# Mutating a nanobody against Hsp20

An aspartate in a short acidic loop marked this site on the heat shock protein Hsp20 from Desulfobulbaceae. Beside it, strands offered a patch of hydrophobic side chains. The binding outcomes below came from scoring predicted interfaces, so structures and outcomes alike were computed rather than measured.

Target: MDERSKRILLEKGMNRMARELGRRGINPMAGAWSVPTDIFETDQEFVVCLELAGVDPTAIQVIAEETRLTVSGERKYNFPAEVRRVHQLEIERGHFEKRISLPWPIDVAAAGTEFRQGFLVITMPKQRRRVTIPVSAG

Starting nanobody: DVQLQASGGGSVQAGGSLRLSCVASQNISNFIILGWYRQVPGSQRERVALIVLEFTIYAGSVEGRFTISRDNAKNSIYLQMNNLKPEDSAVYYCRAAGSRSYWGQGTQVTVSS

Co-folded model of the target and the binder:
Amino acid sequence: MDERSKRILLEKGMNRMARELGRRGINPMAGAWSVPTDIFETDQEFVVCLELAGVDPTAIQVIAEETRLTVSGERKYNFPAEVRRVHQLEIERGHFEKRISLPWPIDVAAAGTEFRQGFLVITMPKQRRRVTIPVSAG
Amino acid sequence: DVQLQASGGGSVQAGGSLRLSCVASQNISNFIILGWYRQVPGSQRERVALIVLEFTIYAGSVEGRFTISRDNAKNSIYLQMNNLKPEDSAVYYCRAAGSRSYWGQGTQVTVSS
């Protein structure tokens, strides 16, 4: 087995162990669950899509900085009172915080959001950088 | 290059409806953002309705009245505009965006009271 394959297997095993510790509440990370997130880029903006089904959109906080986006909130636990048995619980609940670093500065004032069908979509225009380079008479 | 041809504008009285169409010269499924924007003379172009991946986003002023849709087989994007108001009067532009933005030539919508 080549070195690339060994590295891939090691990383996969470490990632699986980290997810299991987090799922069991053993990981000392801030007690927040990991929000599934896709990040896309066009010529003019970044598009971030977060899976937040069941979250009250009025309770979601989105903080945009020049190169960072932080999305936080809570997905409440609604356990049915009339349950004979619980056979499996995998849906993540409780406090969440997703921190996203962007490779290019954004125009924080022009960011837009929409929550629909359990997804939060955030559009963040890139900062426009245009400078006039002086031509020196030499 | 991708060319977008916008059509469907016109004059209508308040409360009326119009349907805008935008035909692309290439497969619209290639783009991350498809959408409609509008511009009144002297103002910046503003977002009206977008399809971002598979999700629709509307400006608050048009939500509930406008519906954006697409037909990938016809490489077309549509904007159904119902219950039109005078403040909806503008030139409407379609956009397809990915590594570059491509814009339609615009179609005029005029709503009289």

Residues are numbered sequentially along each chain, not by an antibody scheme. Initially, the binder's CDR3 met that aspartate, Asp43, while CDR1 lay against target Phe40, Thr42 and Glu45, and CDR2 covered the strands around target Val47 and Val121. All mutations were made in the binder, and each variant was built on and compared with the running best.

## Tyrosine in place of Ser101

Ser101 in CDR3 hydrogen-bonded to target Asp43 through both backbone and side chain. Tyrosine was predicted to be very harmful. The variant could not be placed reliably on the target; the large ring probably could not reproduce serine's close approach to the aspartate.

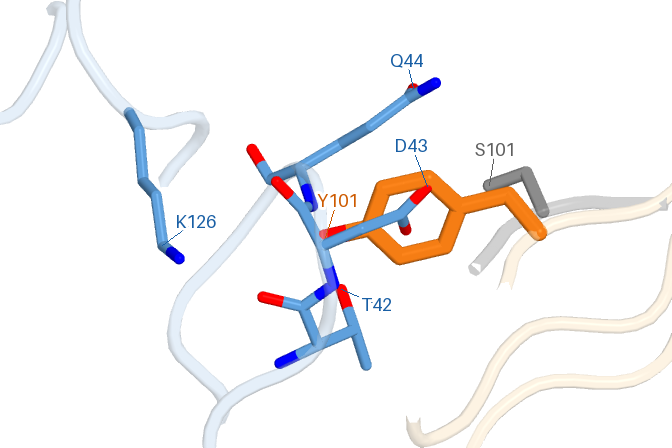
Tyrosine in place of Ser101, overlaid on the earlier pose near target Asp43, with the old side chain gray, the new one orange and target residues blue. Here and below, any dashes link polar atoms that lie close in one sampled model; the text follows the consensus of the predictions, so the two can differ.

## Proline in place of Ile57, serine in place of Gly98

Ile57 in CDR2 rested against target Glu114 and Val121, while Gly98 in CDR3 shared a backbone hydrogen bond with target Asp43. The predicted effect was negative. No dependable model of the complex emerged. Proline may have distorted CDR2, or serine restricted CDR3.

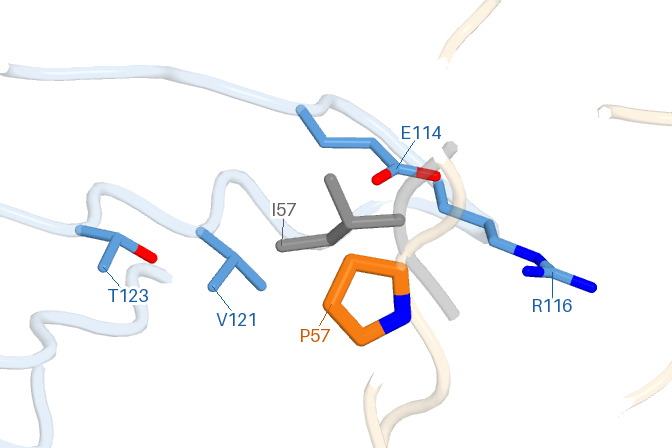
Proline in place of Ile57, near target Glu114, Val121 and Thr123.

## Phenylalanine in place of Arg95

Arg95 in CDR3 formed salt bridges with target Asp43 and Glu45. The variant was a poorer predicted binder, and its placement was uncertain. A neutral ring cannot form salt bridges, so lost charge pairing was the likely cause.

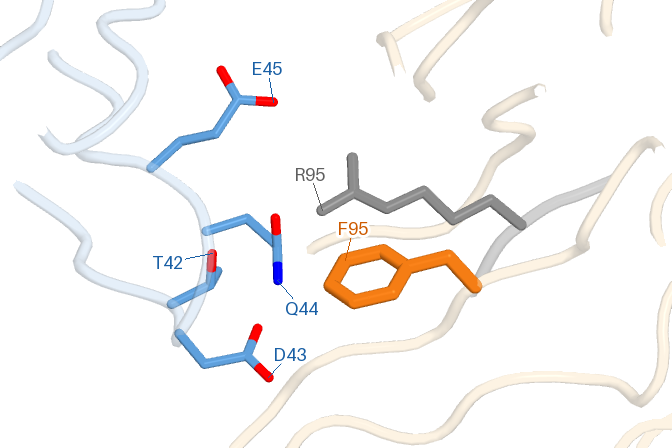
Phenylalanine in place of Arg95, near target Asp43 and Glu45.

## Tyrosine in place of Ser99

Ser99 in CDR3 only grazed target Asp43. Tyrosine was predicted to be harmless but brought no gain and was not kept. It too merely brushed the aspartate, suggesting room to spare at the interface edge.

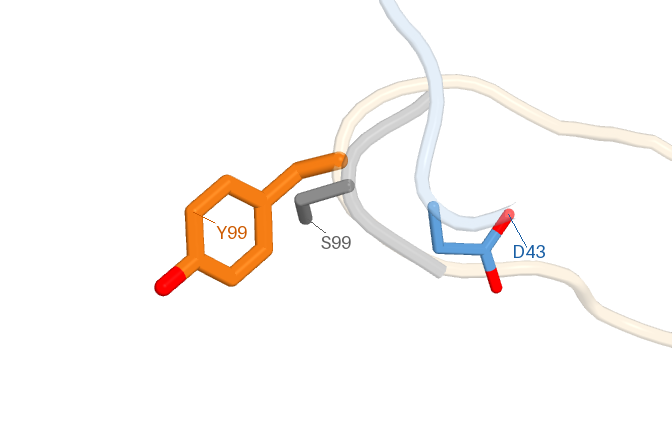
Tyrosine in place of Ser99, near target Asp43.

## Lysine in place of Ile32, alanine in place of Thr56, glycine in place of Ser101

Ile32 in CDR1 lay against target Phe40 and Thr42, Thr56 in CDR2 skimmed target Glu114 and Arg116, and Ser101 bonded to target Asp43. Together the mutations had a strongly negative predicted effect, leaving the contacts unresolved. A charge beside the target's phenylalanine and the loss of serine's hydroxyl were both plausible causes.

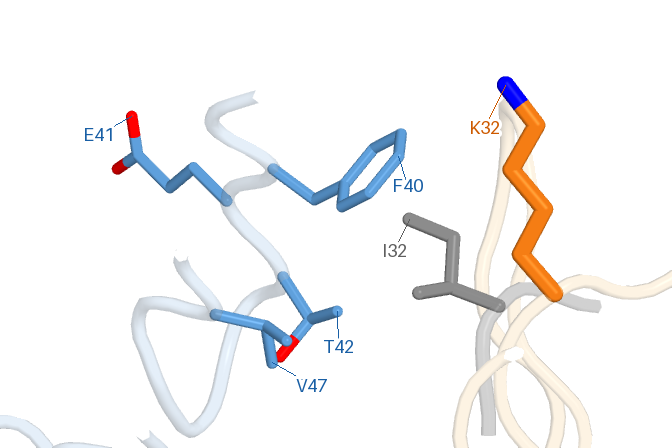
Lysine in place of Ile32, near target Phe40 and Thr42.

## Tyrosine in place of Ile57, leucine in place of Ser99

Ile57 contacted target Glu114 and Val121, whereas Ser99 hardly reached target Asp43. This pair was predicted to be harmful, and no reliable pose resulted. Since position 99 had already tolerated a large residue, suspicion fell more on the ring at 57.

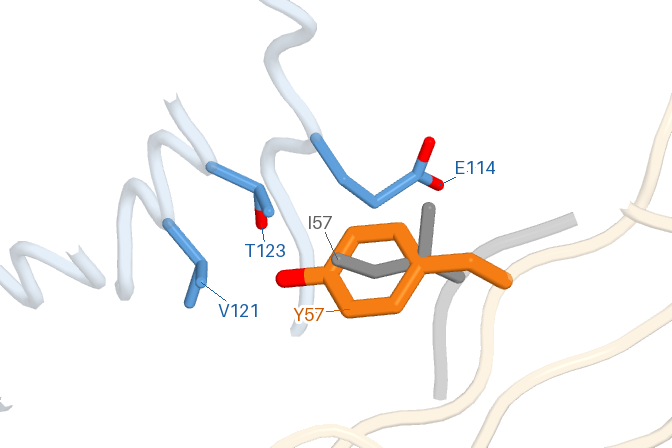
Tyrosine in place of Ile57, near target Glu114, Val121 and Thr123.

## Proline in place of Leu50, asparagine in place of Thr56, tyrosine in place of Ser99

Leu50 in CDR2 had no lasting target contact; Thr56 lightly touched target Glu114 and Arg116, as Ser99 did target Asp43. The combination gave a better predicted binder and became the running best.

Asn56 only grazed target Glu114, and neither Pro50 nor Tyr99 held a contact. Elsewhere, binder Leu53 gained target Val47, binder Phe55 traded target Cys49 for Glu114, and binder Ile33 lost target Thr42. Arg47 in the binder's framework moved its hydrogen bond from target Thr123 to the backbone of target Ala111. The benefit may have come from reseating the binder, though no single mutation could be credited.

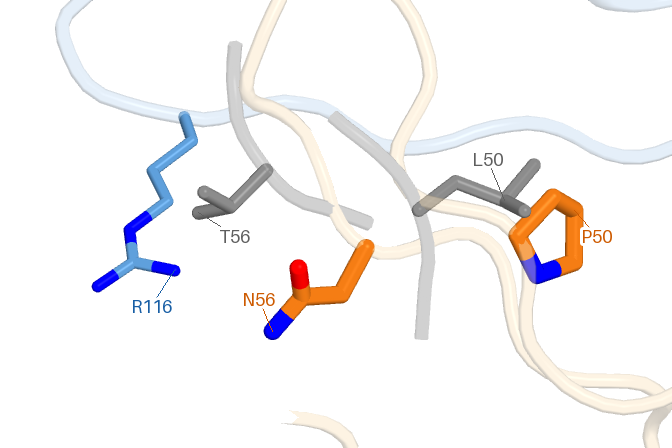
Asparagine in place of Thr56 and proline in place of Leu50, with target Arg116.

## Histidine in place of Ile32, asparagine in place of Ile33, tyrosine in place of Phe55

In CDR1, Ile32 met target Phe40 and Ile33 met target Glu45; in CDR2, Phe55 sat among target Glu114, Arg116, Phe119 and Val121. The variant was a much poorer predicted binder, with no trustworthy placement. Each mutation added polarity at a packing position, which probably made burial more costly.

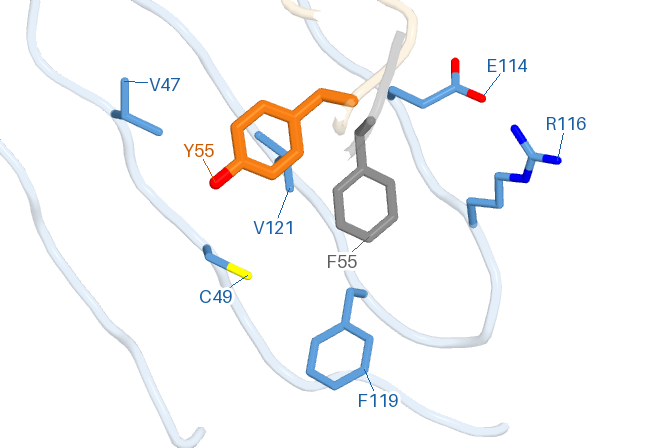
Tyrosine in place of Phe55, overlaid on the earlier pose near target Phe119 and Val121.

## Valine in place of Leu53, phenylalanine in place of Ile57

Leu53 in CDR2 touched target Phe40 and Val47, and Ile57 now lay over target Gly112, Val121 and Thr123. The mutations were predicted to be very harmful. The new contacts could not be established, but shape was a likely problem: valine may have fallen short, or the rigid ring crowded the strands.

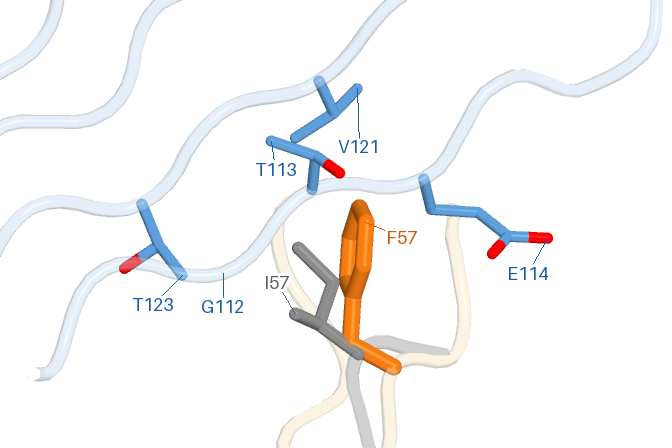
Phenylalanine in place of Ile57, overlaid on the earlier pose near target Gly112, Val121 and Thr123.

## Phenylalanine in place of Leu53, tyrosine in place of Phe55, methionine in place of Arg95

Leu53 and Phe55 covered the target's hydrophobic patch, including Phe40 and Phe119, while Arg95 paired with target Asp43 and Glu45. The predicted effect was strongly negative, and the complex was poorly defined. Losing the positive charge probably contributed, and the bulkier CDR2 side chains may have added to the cost.

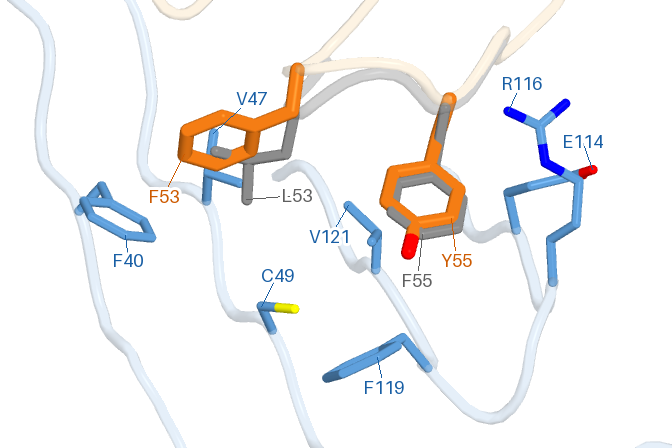
Tyrosine in place of Phe55 and phenylalanine in place of Leu53, near target Phe40, Val47 and Phe119.

## Asparagine in place of Gly98

In the running best, Gly98 no longer held a consistent target contact. Asparagine was predicted to be helpful and was carried forward. It only brushed target Glu41 and Thr42, but binder Tyr99 now packed against both, and binder Arg95 gained a hydrogen bond to target Thr42. Replacing flexible glycine may have settled CDR3 into a shape that presented its neighbours better.

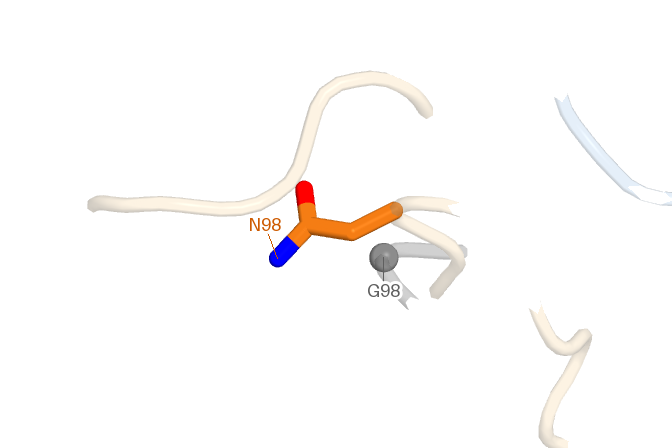
Asparagine in place of Gly98, with no target residue close enough to be drawn.

## Leucine in place of Ile32, methionine in place of Ile57

Ile32 leaned on target Phe40, and Ile57 on target Gly112 and Thr123. The predicted effect was positive, and both mutations joined the running best.

Leu32 kept the same partner, while Met57 spread further to include target Thr113, Glu114 and Val121. Binder Val52 also gained target Thr123, and binder Leu53 gained target Cys49. Flexible, unbranched methionine may have followed the strand surface better than isoleucine or the rings tried there, although its contribution was not separated from leucine's.

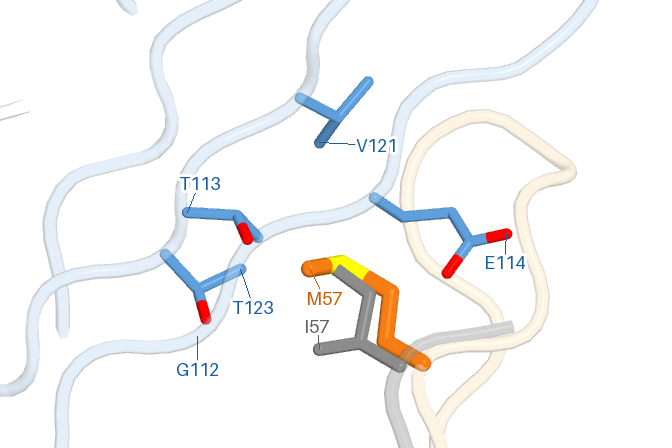
Methionine in place of Ile57, near target Gly112, Thr113, Glu114, Val121 and Thr123.

## Valine in place of Arg95, aspartate in place of Tyr99

Besides its salt bridges, Arg95 bonded to target Thr42 and touched target Gln44. Tyr99 lay along target Glu41, Thr42 and Asp43, sharing a backbone hydrogen bond with the last. Replacing both made a poorer predicted binder.

Val95 had no persistent contact, and Asp99 retained only the backbone bond. Binder Phe55 lost target Glu114, although binder Leu32 gained target Val47 and binder Tyr37 bonded to target Glu45. Removing a positive charge and adding a negative one probably suited the acidic loop badly.

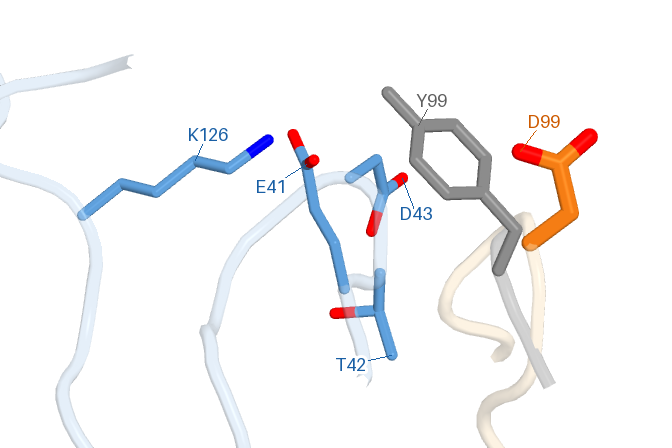
Aspartate in place of Tyr99, near target Glu41, Thr42 and Asp43.

## Glutamate in place of Ser101

Ser101 still hydrogen-bonded to target Asp43. Glutamate had a strongly negative predicted effect and left the pose in doubt. Charge repulsion may have contributed, but the similar result with neutral tyrosine pointed also to size or the loss of serine's bond.

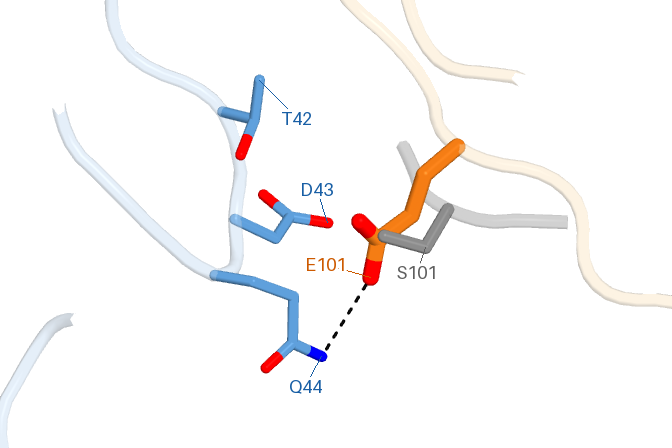
Glutamate in place of Ser101, near target Thr42, Asp43 and Gln44.

## Lysine in place of Arg100

Arg100 in CDR3 made only glancing contact with target Asp43. The predicted effect was neutral, so arginine stayed. Lysine was equally peripheral and preserved the charge, which probably explained the tolerance.

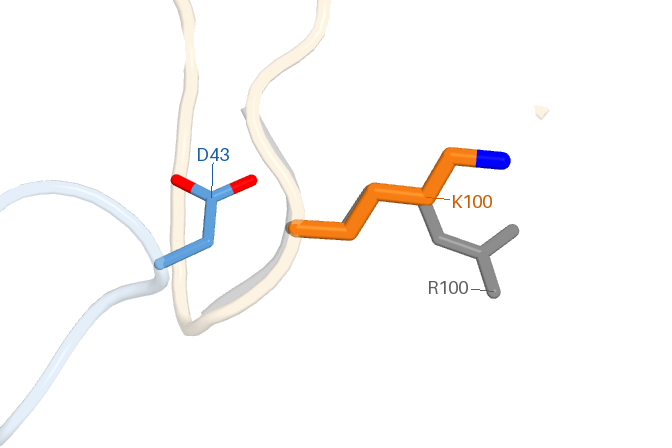
Lysine in place of Arg100, near target Asp43.

## Isoleucine in place of Ser101

Ser101 offered its small hydroxyl group to target Asp43. With isoleucine, the nanobody was a far poorer predicted binder and could not be positioned with confidence. Aromatic, acidic and aliphatic replacements had now fared alike, suggesting a need for a small hydrogen-bonding side chain.

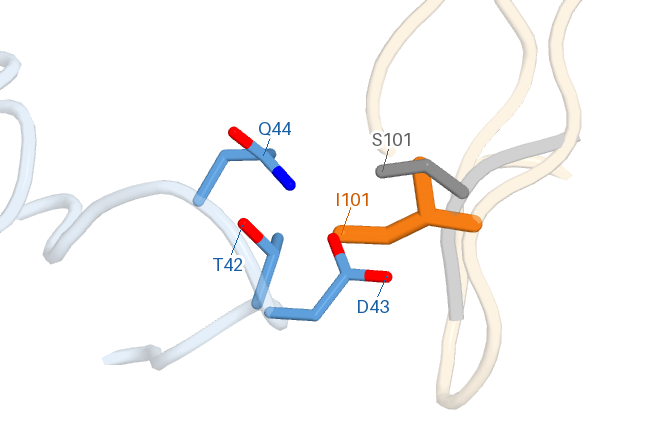
Isoleucine in place of Ser101, overlaid on the earlier pose near target Thr42, Asp43 and Gln44.

## What the target wanted from a binder

The overall best design carried Leu32, Pro50, Asn56, Met57, Asn98 and Tyr99. It was a far better predicted binder than the start, with a confidently modelled interface.

Final nanobody: DVQLQASGGGSVQAGGSLRLSCVASQNISNFLILGWYRQVPGSQRERVAPIVLEFNMYAGSVEGRFTISRDNAKNSIYLQMNNLKPEDSAVYYCRAANYRSYWGQGTQVTVSS

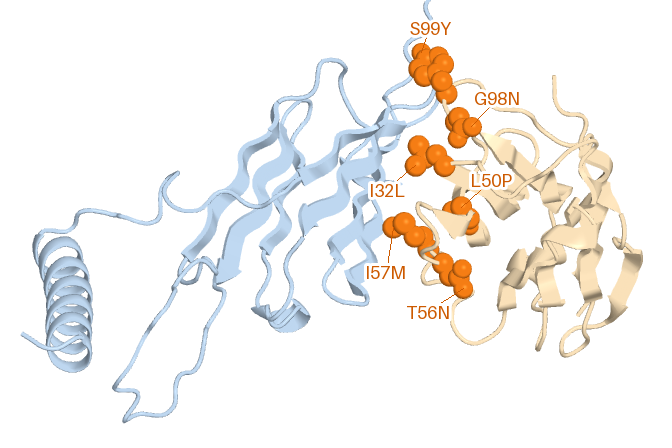
The final complex, with the target pale blue, the binder pale orange and side chains that differ from the start as orange spheres.

Around target Asp43 and Glu45, the predictions favored a small hydrogen-bond donor and a positive charge, supplied by binder Ser101 and Arg95, with Asn98 apparently helping Tyr99 to pack. On the target's strands, they favored hydrophobic binder residues: Leu32 and Leu53 against Phe40, Phe55 against Phe119 and Val121, and flexible Met57 across Gly112 to Glu114, with binder Ile33 and Val52 packing alongside.

The predictions argued most directly against larger side chains at binder position 101 and against losing the arginine at 95. Less certainly, because those mutations came in combinations, they disfavored an acid at 99, rings at 57, resizing Leu53, and added polarity at 32, 33 and 55.